A lysine on a helix of the target, a DUF4878 domain-containing protein from Fusobacterium, sat at the centre of the site addressed by this nanobody. Beside it lay a hydrophobic patch formed by helix, strand and loop residues. The structures and binding effects described here were all computed, and none was measured.

Target sequence: MKKISFLIIFLLFIGCSNVQNKNTDKINNLKICEKYCDNWELEKLESELQKIQNKDLEKKFKECLEEKKFYKKELDNFLRTLTISIKNNQILEIEDRFENNISNRKIIDILKNSNFSGVNIVFSKPKFYKKTAKNKVAFLFLEEVIYLSLEYEIIDGEWRITRVKDGRE

Starting nanobody: EVQLQESGGGLVQAGGSLRLSCAASGRTFRINFMGWFRQAPGKEREFVAEIFWNGGSTYYADSVKGRFTISRDNAKNTVYLQMNSLKPEDTAVYYCAAELRFAWFTYYWGQGTQVTVSS

Structure prediction before any mutation:
């Protein structure tokens, strides 16, 4: 045997709200499903999935797990694309992946008006929250290092950069 | 080092205009952005306007958009802030700021110039 703001955002990717609520056990299962579908610890989700005997709840957890695997990989892909675009002076080709705000527009201006082909760009491992993620990036110049903090959100099914900040703090 | 000298502050009636200037000296070849921040009594310093030095792109806080215009004279290493339709809420110390190449989000600051808008 056995659900259930940011809840609105969650409904845009993962359908824990689609779990049928026919009795007290299904209500409890909805609360459990919502709790796990906010969690990005995939190994823990896989472990908990193996323990589920409720067929409807098992399906929802599988969908949740697969969606999170997909978006973790999509962020990795986006960071690789971002690195390539910066190094090849092609940042304007992915400008729509930046939400329109002052700090993002300033960074795009910097990136499009300088040569980064010889600069090592290193991202830290992202930390994931419900629909958002955060990490840091280091730009490694010959004699200087610049750190930025990056914030991301899944918007219209894709990761977008929502904020760029000084990464030294 | 980059040094910043501000001028043009003062007292003005609501609805009036002022023009602030800020001249940069020293290692000015390192300037990436120049602009203005302000600090009202009891409040944190807030962004007002900034210009990308070589590209000319401009950036404004929502509270001043349409009323303030930032411009530059690269030959004089000087940035200007034309402030029109001034409101009492614009009363603050205005600080010139320069952001340097290779030190993103690191600012050199001027000493500040008082702008007072009376009703």

Numbering is sequential along each chain and follows no antibody scheme. At the start, the binder's Glu50 and Glu99 formed salt bridges with that lysine, target Lys106. CDR2 lay along the helix, while CDR3 covered the hydrophobic patch with Phe102, Trp104 and Phe105. Each design was made from, and compared with, the best so far, called the parent.

The first design, with Phe102Pro and Tyr107Phe in CDR3, was predicted to bind much worse. In the parent, Phe102 lay against target Phe141, Glu144 and Ile146, and Tyr107 hydrogen-bonded to target Lys106. Proline constrains the backbone and phenylalanine lacks the hydroxyl, so either could have hurt. The new complex was too uncertain to interpret.

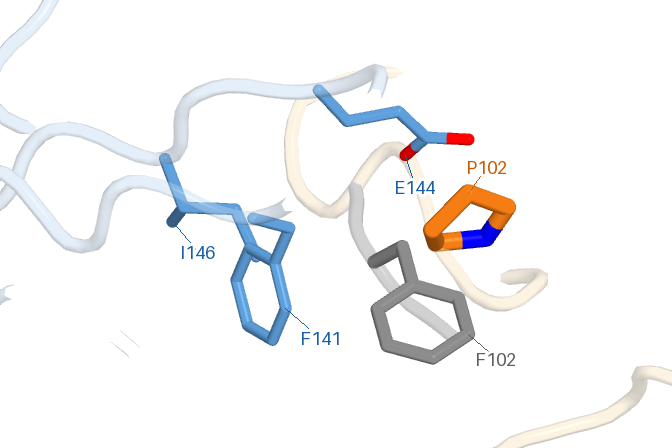
Phe102Pro overlaid on the parent's pose near target Phe141, Glu144 and Ile146, with the old side chain gray, the new one orange and target residues blue. Only one of the repeated predictions is pictured each time, with dashes for its possible hydrogen bonds; the discussion ignores those that don't recur across predictions.

Asn32Ala in CDR1, with Phe52Tyr and Ser57Thr in CDR2, greatly reduced predicted binding. Asn32 had only grazed target Ile110, whereas Phe52 rested on target Asp109 and Asn113, and Ser57 hydrogen-bonded to that aspartate. No reliable arrangement emerged, and the old contacts do not explain why such modest changes cost so much.

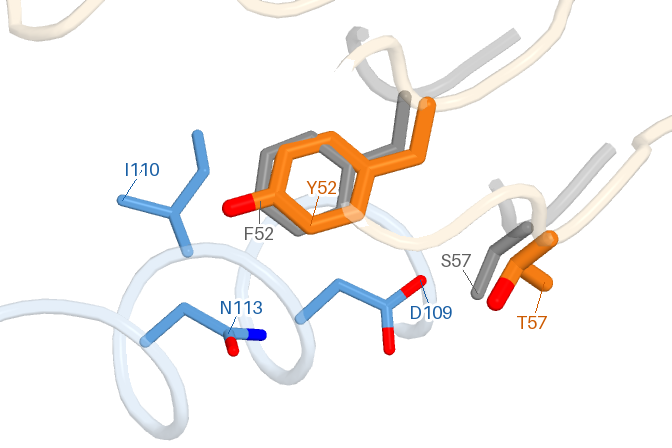
Phe52Tyr and Ser57Thr beside target Asp109, Ile110 and Asn113.

Pairing Phe52Asn with Trp104Phe gave a much poorer predicted binder. The former removed the ring from the helix surface, and the latter shrank a side chain that had reached target Ile110, Phe116, Phe139, Ile146 and Leu148. With the design's placement uncertain, neither mutation could be singled out.

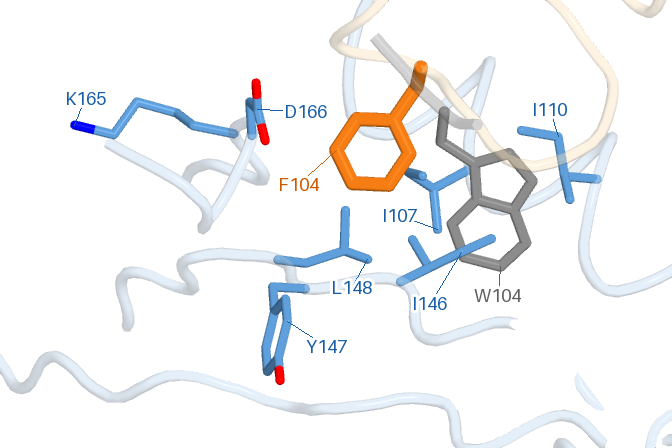
Trp104Phe overlaid on the parent's pose near target Ile107, Ile110, Ile146 and Leu148.

With Tyr59Asn and Phe105Glu, predicted binding was sharply reduced. Tyr59 had covered target Ile102, Arg105 and Lys106 while hydrogen-bonding to Asp109, a span too long for asparagine. Phe105 had nestled among target Ile107, Leu148, Val164, Lys165 and Asp166. A carboxylate probably suits those hydrophobic and acidic neighbours poorly, although no dependable complex was available to check.

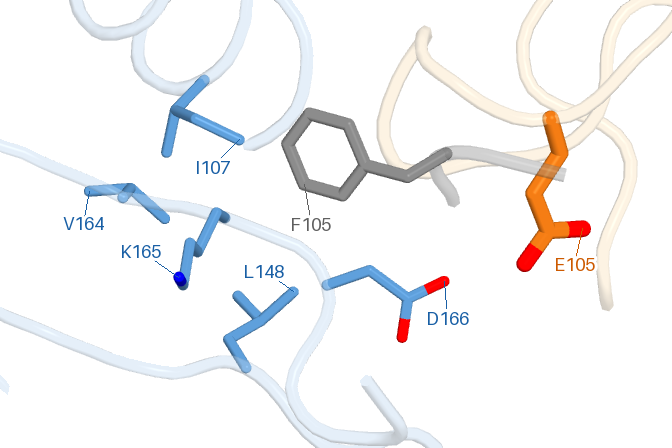
Phe105Glu among target Ile107, Leu148, Val164, Lys165 and Asp166.

The design carrying Phe102Tyr and Tyr107Ile was predicted to bind far worse. It added a hydroxyl to the ring facing target Phe141 and Ile146, and removed the one that had bonded to target Lys106. Its position on the target was unresolved, leaving either change a possible cause.

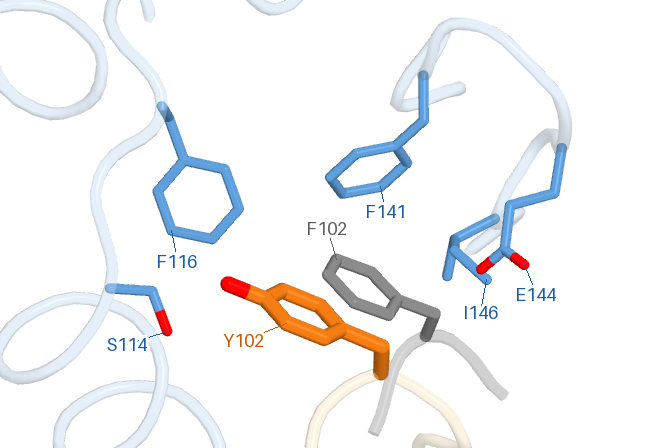
Phe102Tyr near target Phe116, Phe141, Glu144 and Ile146.

Arg101Phe, Ala103Arg and Thr106Arg, all in CDR3, improved predicted binding. Arg101 had made no lasting contact, but the phenylalanine settled against target Ser114, Phe116 and Phe141. The binder's Arg106 traded threonine's hydrogen bond to target Arg168 for a salt bridge with Asp166. Both new arginines lay near the like charge of Arg168, so the added packing and charge pairing presumably outweighed some repulsion. Elsewhere, binder Arg30 gained a hydrogen bond to target Ser114, and Asn32 and Phe52 packed against target Ile110. All three mutations were carried forward in the new parent.

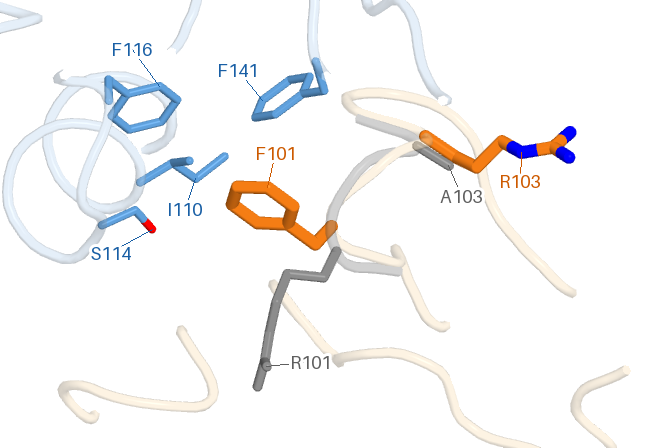
Arg101Phe and Ala103Arg, with target Ile110, Ser114, Phe116 and Phe141.

Combining Ser57Lys and Phe102Pro produced a much poorer predicted binder. The lysine made a salt bridge with target Asp109, but the proline lost target Phe141 while keeping Glu144 and Ile146. The binder's Arg30 and Phe101 also let go of target Ser114, and Asn32 of Ile110. The new charge pair apparently could not offset this loosening.

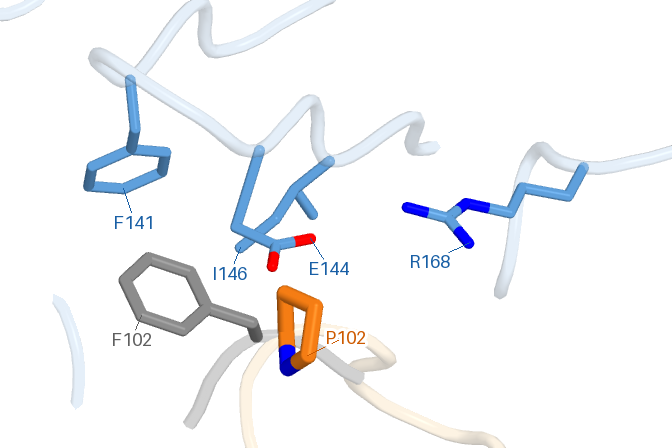
Phe102Pro near target Phe141, Glu144, Ile146 and Arg168.

A design with Phe52Leu and Phe101Val was predicted to bind worse. Leucine only brushed target Asp109 and Asn113 and no longer reached Ile110, while valine held none of the contacts that Phe101 had made. Both replacements were hydrophobic, which suggests that reach and shape also mattered at one or both positions.

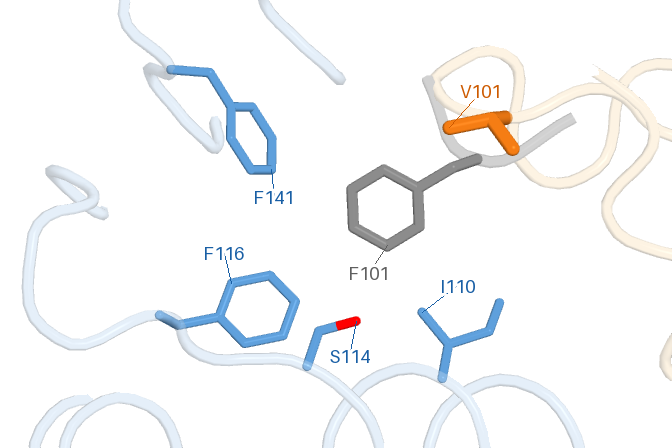
Phe101Val facing target Ile110, Ser114, Phe116 and Phe141.

Predicted binding was greatly reduced by Phe33Leu with Tyr59Gln. In the parent, Phe33 lay on target Lys106 and Ile110, and Tyr59 flanked the same lysine. Aromatic rings can pack against a lysine's long hydrocarbon stem, and losing that cover may have mattered, though this design could not be placed reliably.

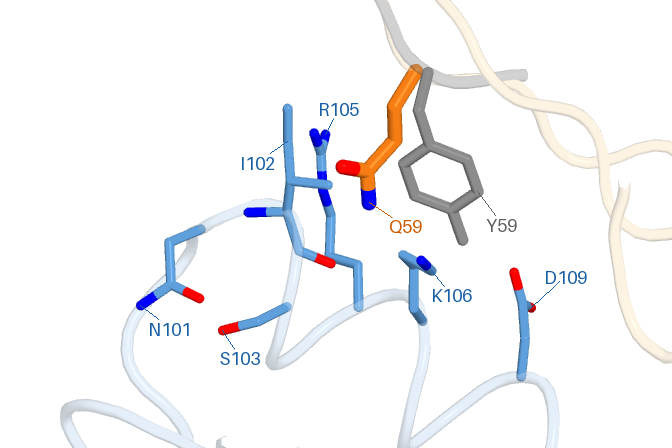
Tyr59Gln overlaid on the parent's pose near target Ile102, Arg105, Lys106 and Asp109.

Phe101Asp, Trp104Tyr and Phe105Ile together made a far poorer predicted binder. All three original rings had engaged the target's hydrophobic patch. Aspartate put a charge where a ring had met target Phe116 and Phe141, and the other replacements reshaped the packing near Leu148. The model was too uncertain to separate these effects.

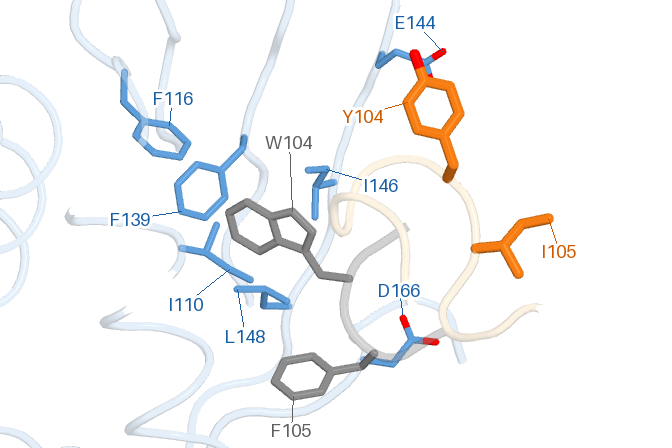
Trp104Tyr and Phe105Ile overlaid on the parent's pose near target Ile110, Phe116, Ile146 and Leu148.

The design with Glu99Arg, Phe102Thr and Tyr107Met was predicted to bind much worse and had no well-defined fit. Arginine replaced a salt-bridge partner of target Lys106 with a like charge, and methionine gave up tyrosine's hydrogen bond to it. Threonine also offered target Phe141 less surface. Charge repulsion was a plausible contributor.

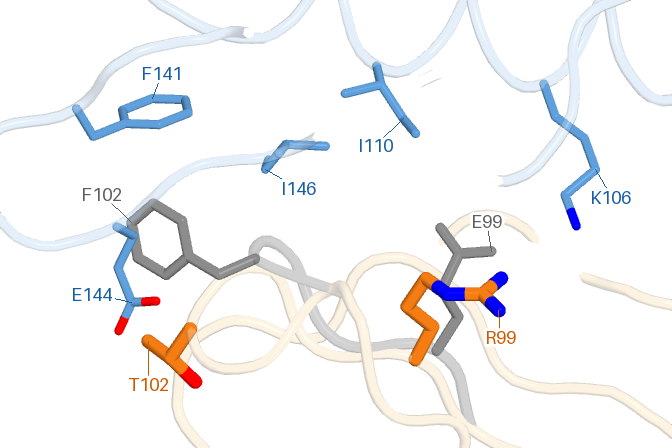
Glu99Arg and Phe102Thr overlaid on the parent's pose near target Lys106, Phe141, Glu144 and Ile146.

After Asn32Gln, Phe101Asp and Phe105Asp, predicted binding fell steeply. Gln32 made only glancing contact with target Ile110, and Asp101 had no stable partner. Asp105 lost the packing on target Ile107 and Leu148, merely skimming Val164 and Lys165. The binder's Phe102 and Trp104 shifted their contacts, apparently without compensating. Short, charged side chains seemed ill suited to this nonpolar surface.

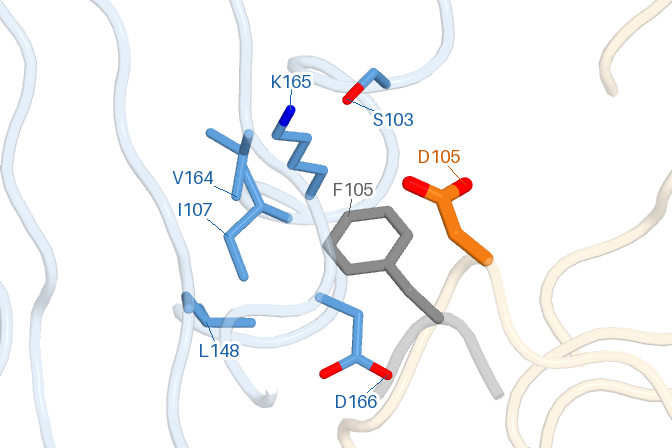
Phe105Asp near target Ile107, Leu148, Val164, Lys165 and Asp166.

Asn32Tyr plus Glu50Asn gave a much poorer predicted binder. Asparagine could not keep Glu50's salt bridge to target Lys106, and tyrosine may have been too bulky beside target Ile110. Both explanations remained tentative because no trustworthy complex was obtained.

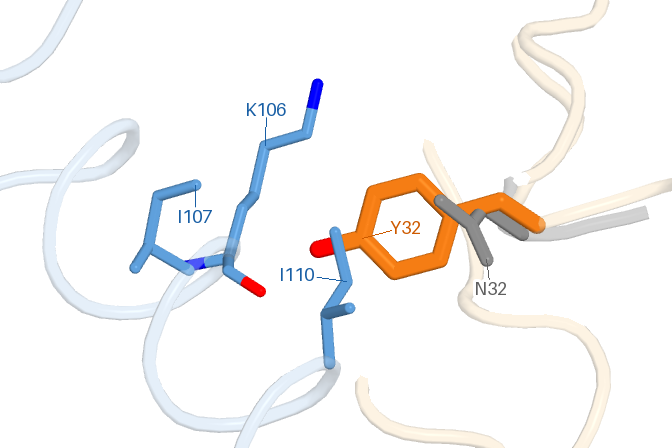
Asn32Tyr overlaid on the parent's pose near target Lys106, Ile107 and Ile110.

With Asn32Ile and Trp104Ile, the design was predicted to bind better. Ile32 kept the contact with target Ile110, now pairing hydrocarbon with hydrocarbon. Ile104 touched target Ile110 and Ile146, much less than tryptophan had reached, while binder Phe101 gained Ile146. The hydrogen bonds from binder Arg30 and Tyr107 were lost. A snugger hydrophobic fit is possible, but the contacts alone do not explain the gain. Both mutations were kept, and this design became the parent.

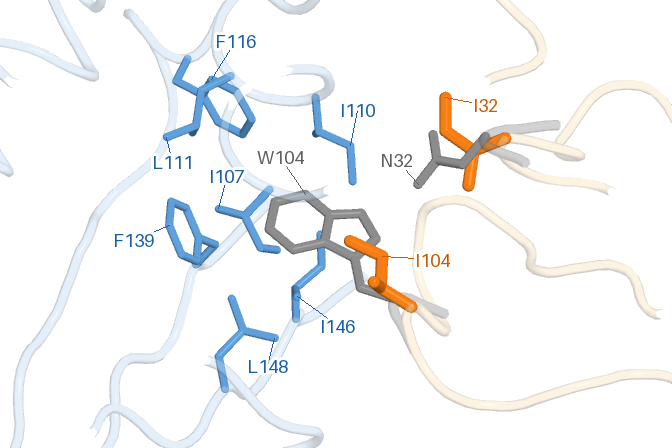
Trp104Ile and Asn32Ile near target Ile107, Ile110, Phe116, Ile146 and Leu148.

Ile32Val with Phe105Gly was predicted to bind far worse. Valine slightly trimmed the side chain facing target Ile110, whereas glycine removed the whole ring lying against target Ile107, Leu148 and Val164 and made the loop more flexible. Glycine seemed the likelier cause, though the binding geometry was left unclear.

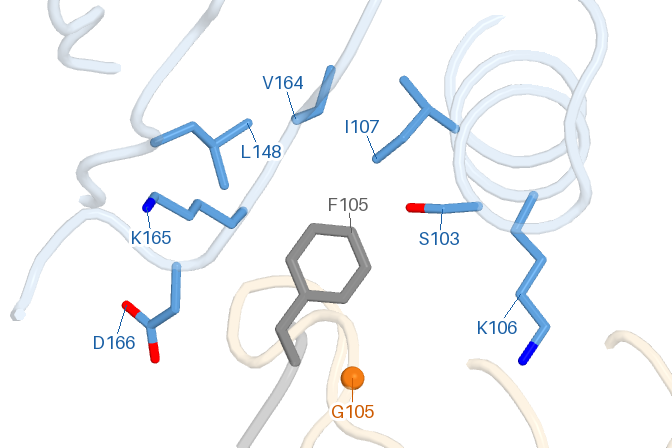
Phe105Gly near target Ile107, Leu148, Val164, Lys165 and Asp166.

Phe29Ser in CDR1 and Asn54Gly in CDR2 left predicted binding essentially unchanged. Neither original residue had engaged the target consistently. Serine did not either, and glycine came only marginally against target Asn113. Both positions appeared peripheral, and the parent was retained.

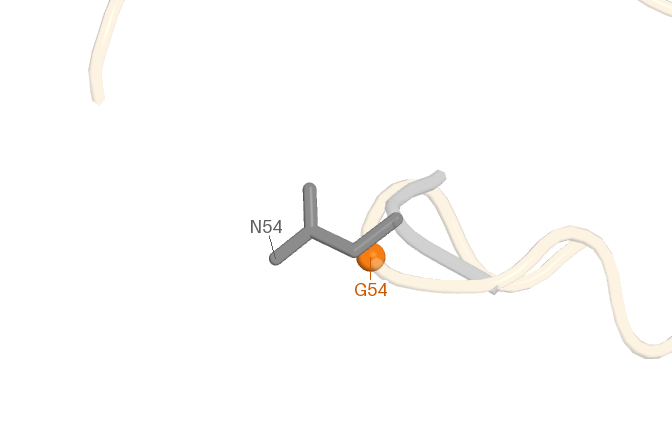
Asn54Gly, with no target residue close enough to be drawn.

The best design overall carried Asn32Ile, Arg101Phe, Ala103Arg, Trp104Ile and Thr106Arg, and was predicted to bind far better than the starting nanobody. In its confidently modelled interface, binder Arg103 also formed a salt bridge with target Glu144.

Final nanobody: EVQLQESGGGLVQAGGSLRLSCAASGRTFRIIFMGWFRQAPGKEREFVAEIFWNGGSTYYADSVKGRFTISRDNAKNTVYLQMNSLKPEDTAVYYCAAELFFRIFRYYWGQGTQVTVSS

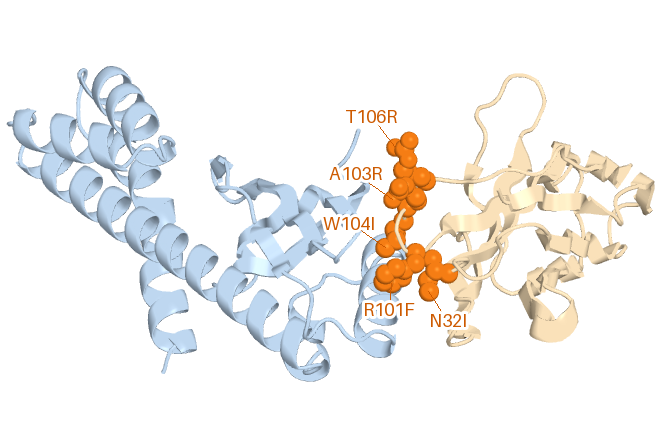
The final complex, with the target pale blue, the binder pale orange and side chains that differ from the start as orange spheres.

Along this target's helix, the predictions favored acidic side chains at binder positions 50 and 99 to pair with target Lys106, flanked by the rings of Phe33 and Tyr59. They also favored Phe52 against target Asp109, Ile110 and Asn113. Over the hydrophobic patch, they favored phenylalanines at binder positions 101 and 102 facing target Phe141 and Ile146, and at 105 facing Ile107, Leu148 and Val164. Isoleucines at binder positions 32 and 104 suited target Ile110, and arginines at 103 and 106 reached target Glu144 and Asp166.

Because mutations always came in groups, each single-position preference is an inference. Taken together, the predictions argued against putting acids on the hydrophobic patch, shrinking the favored rings, and neutralizing or reversing the charges paired with target Lys106.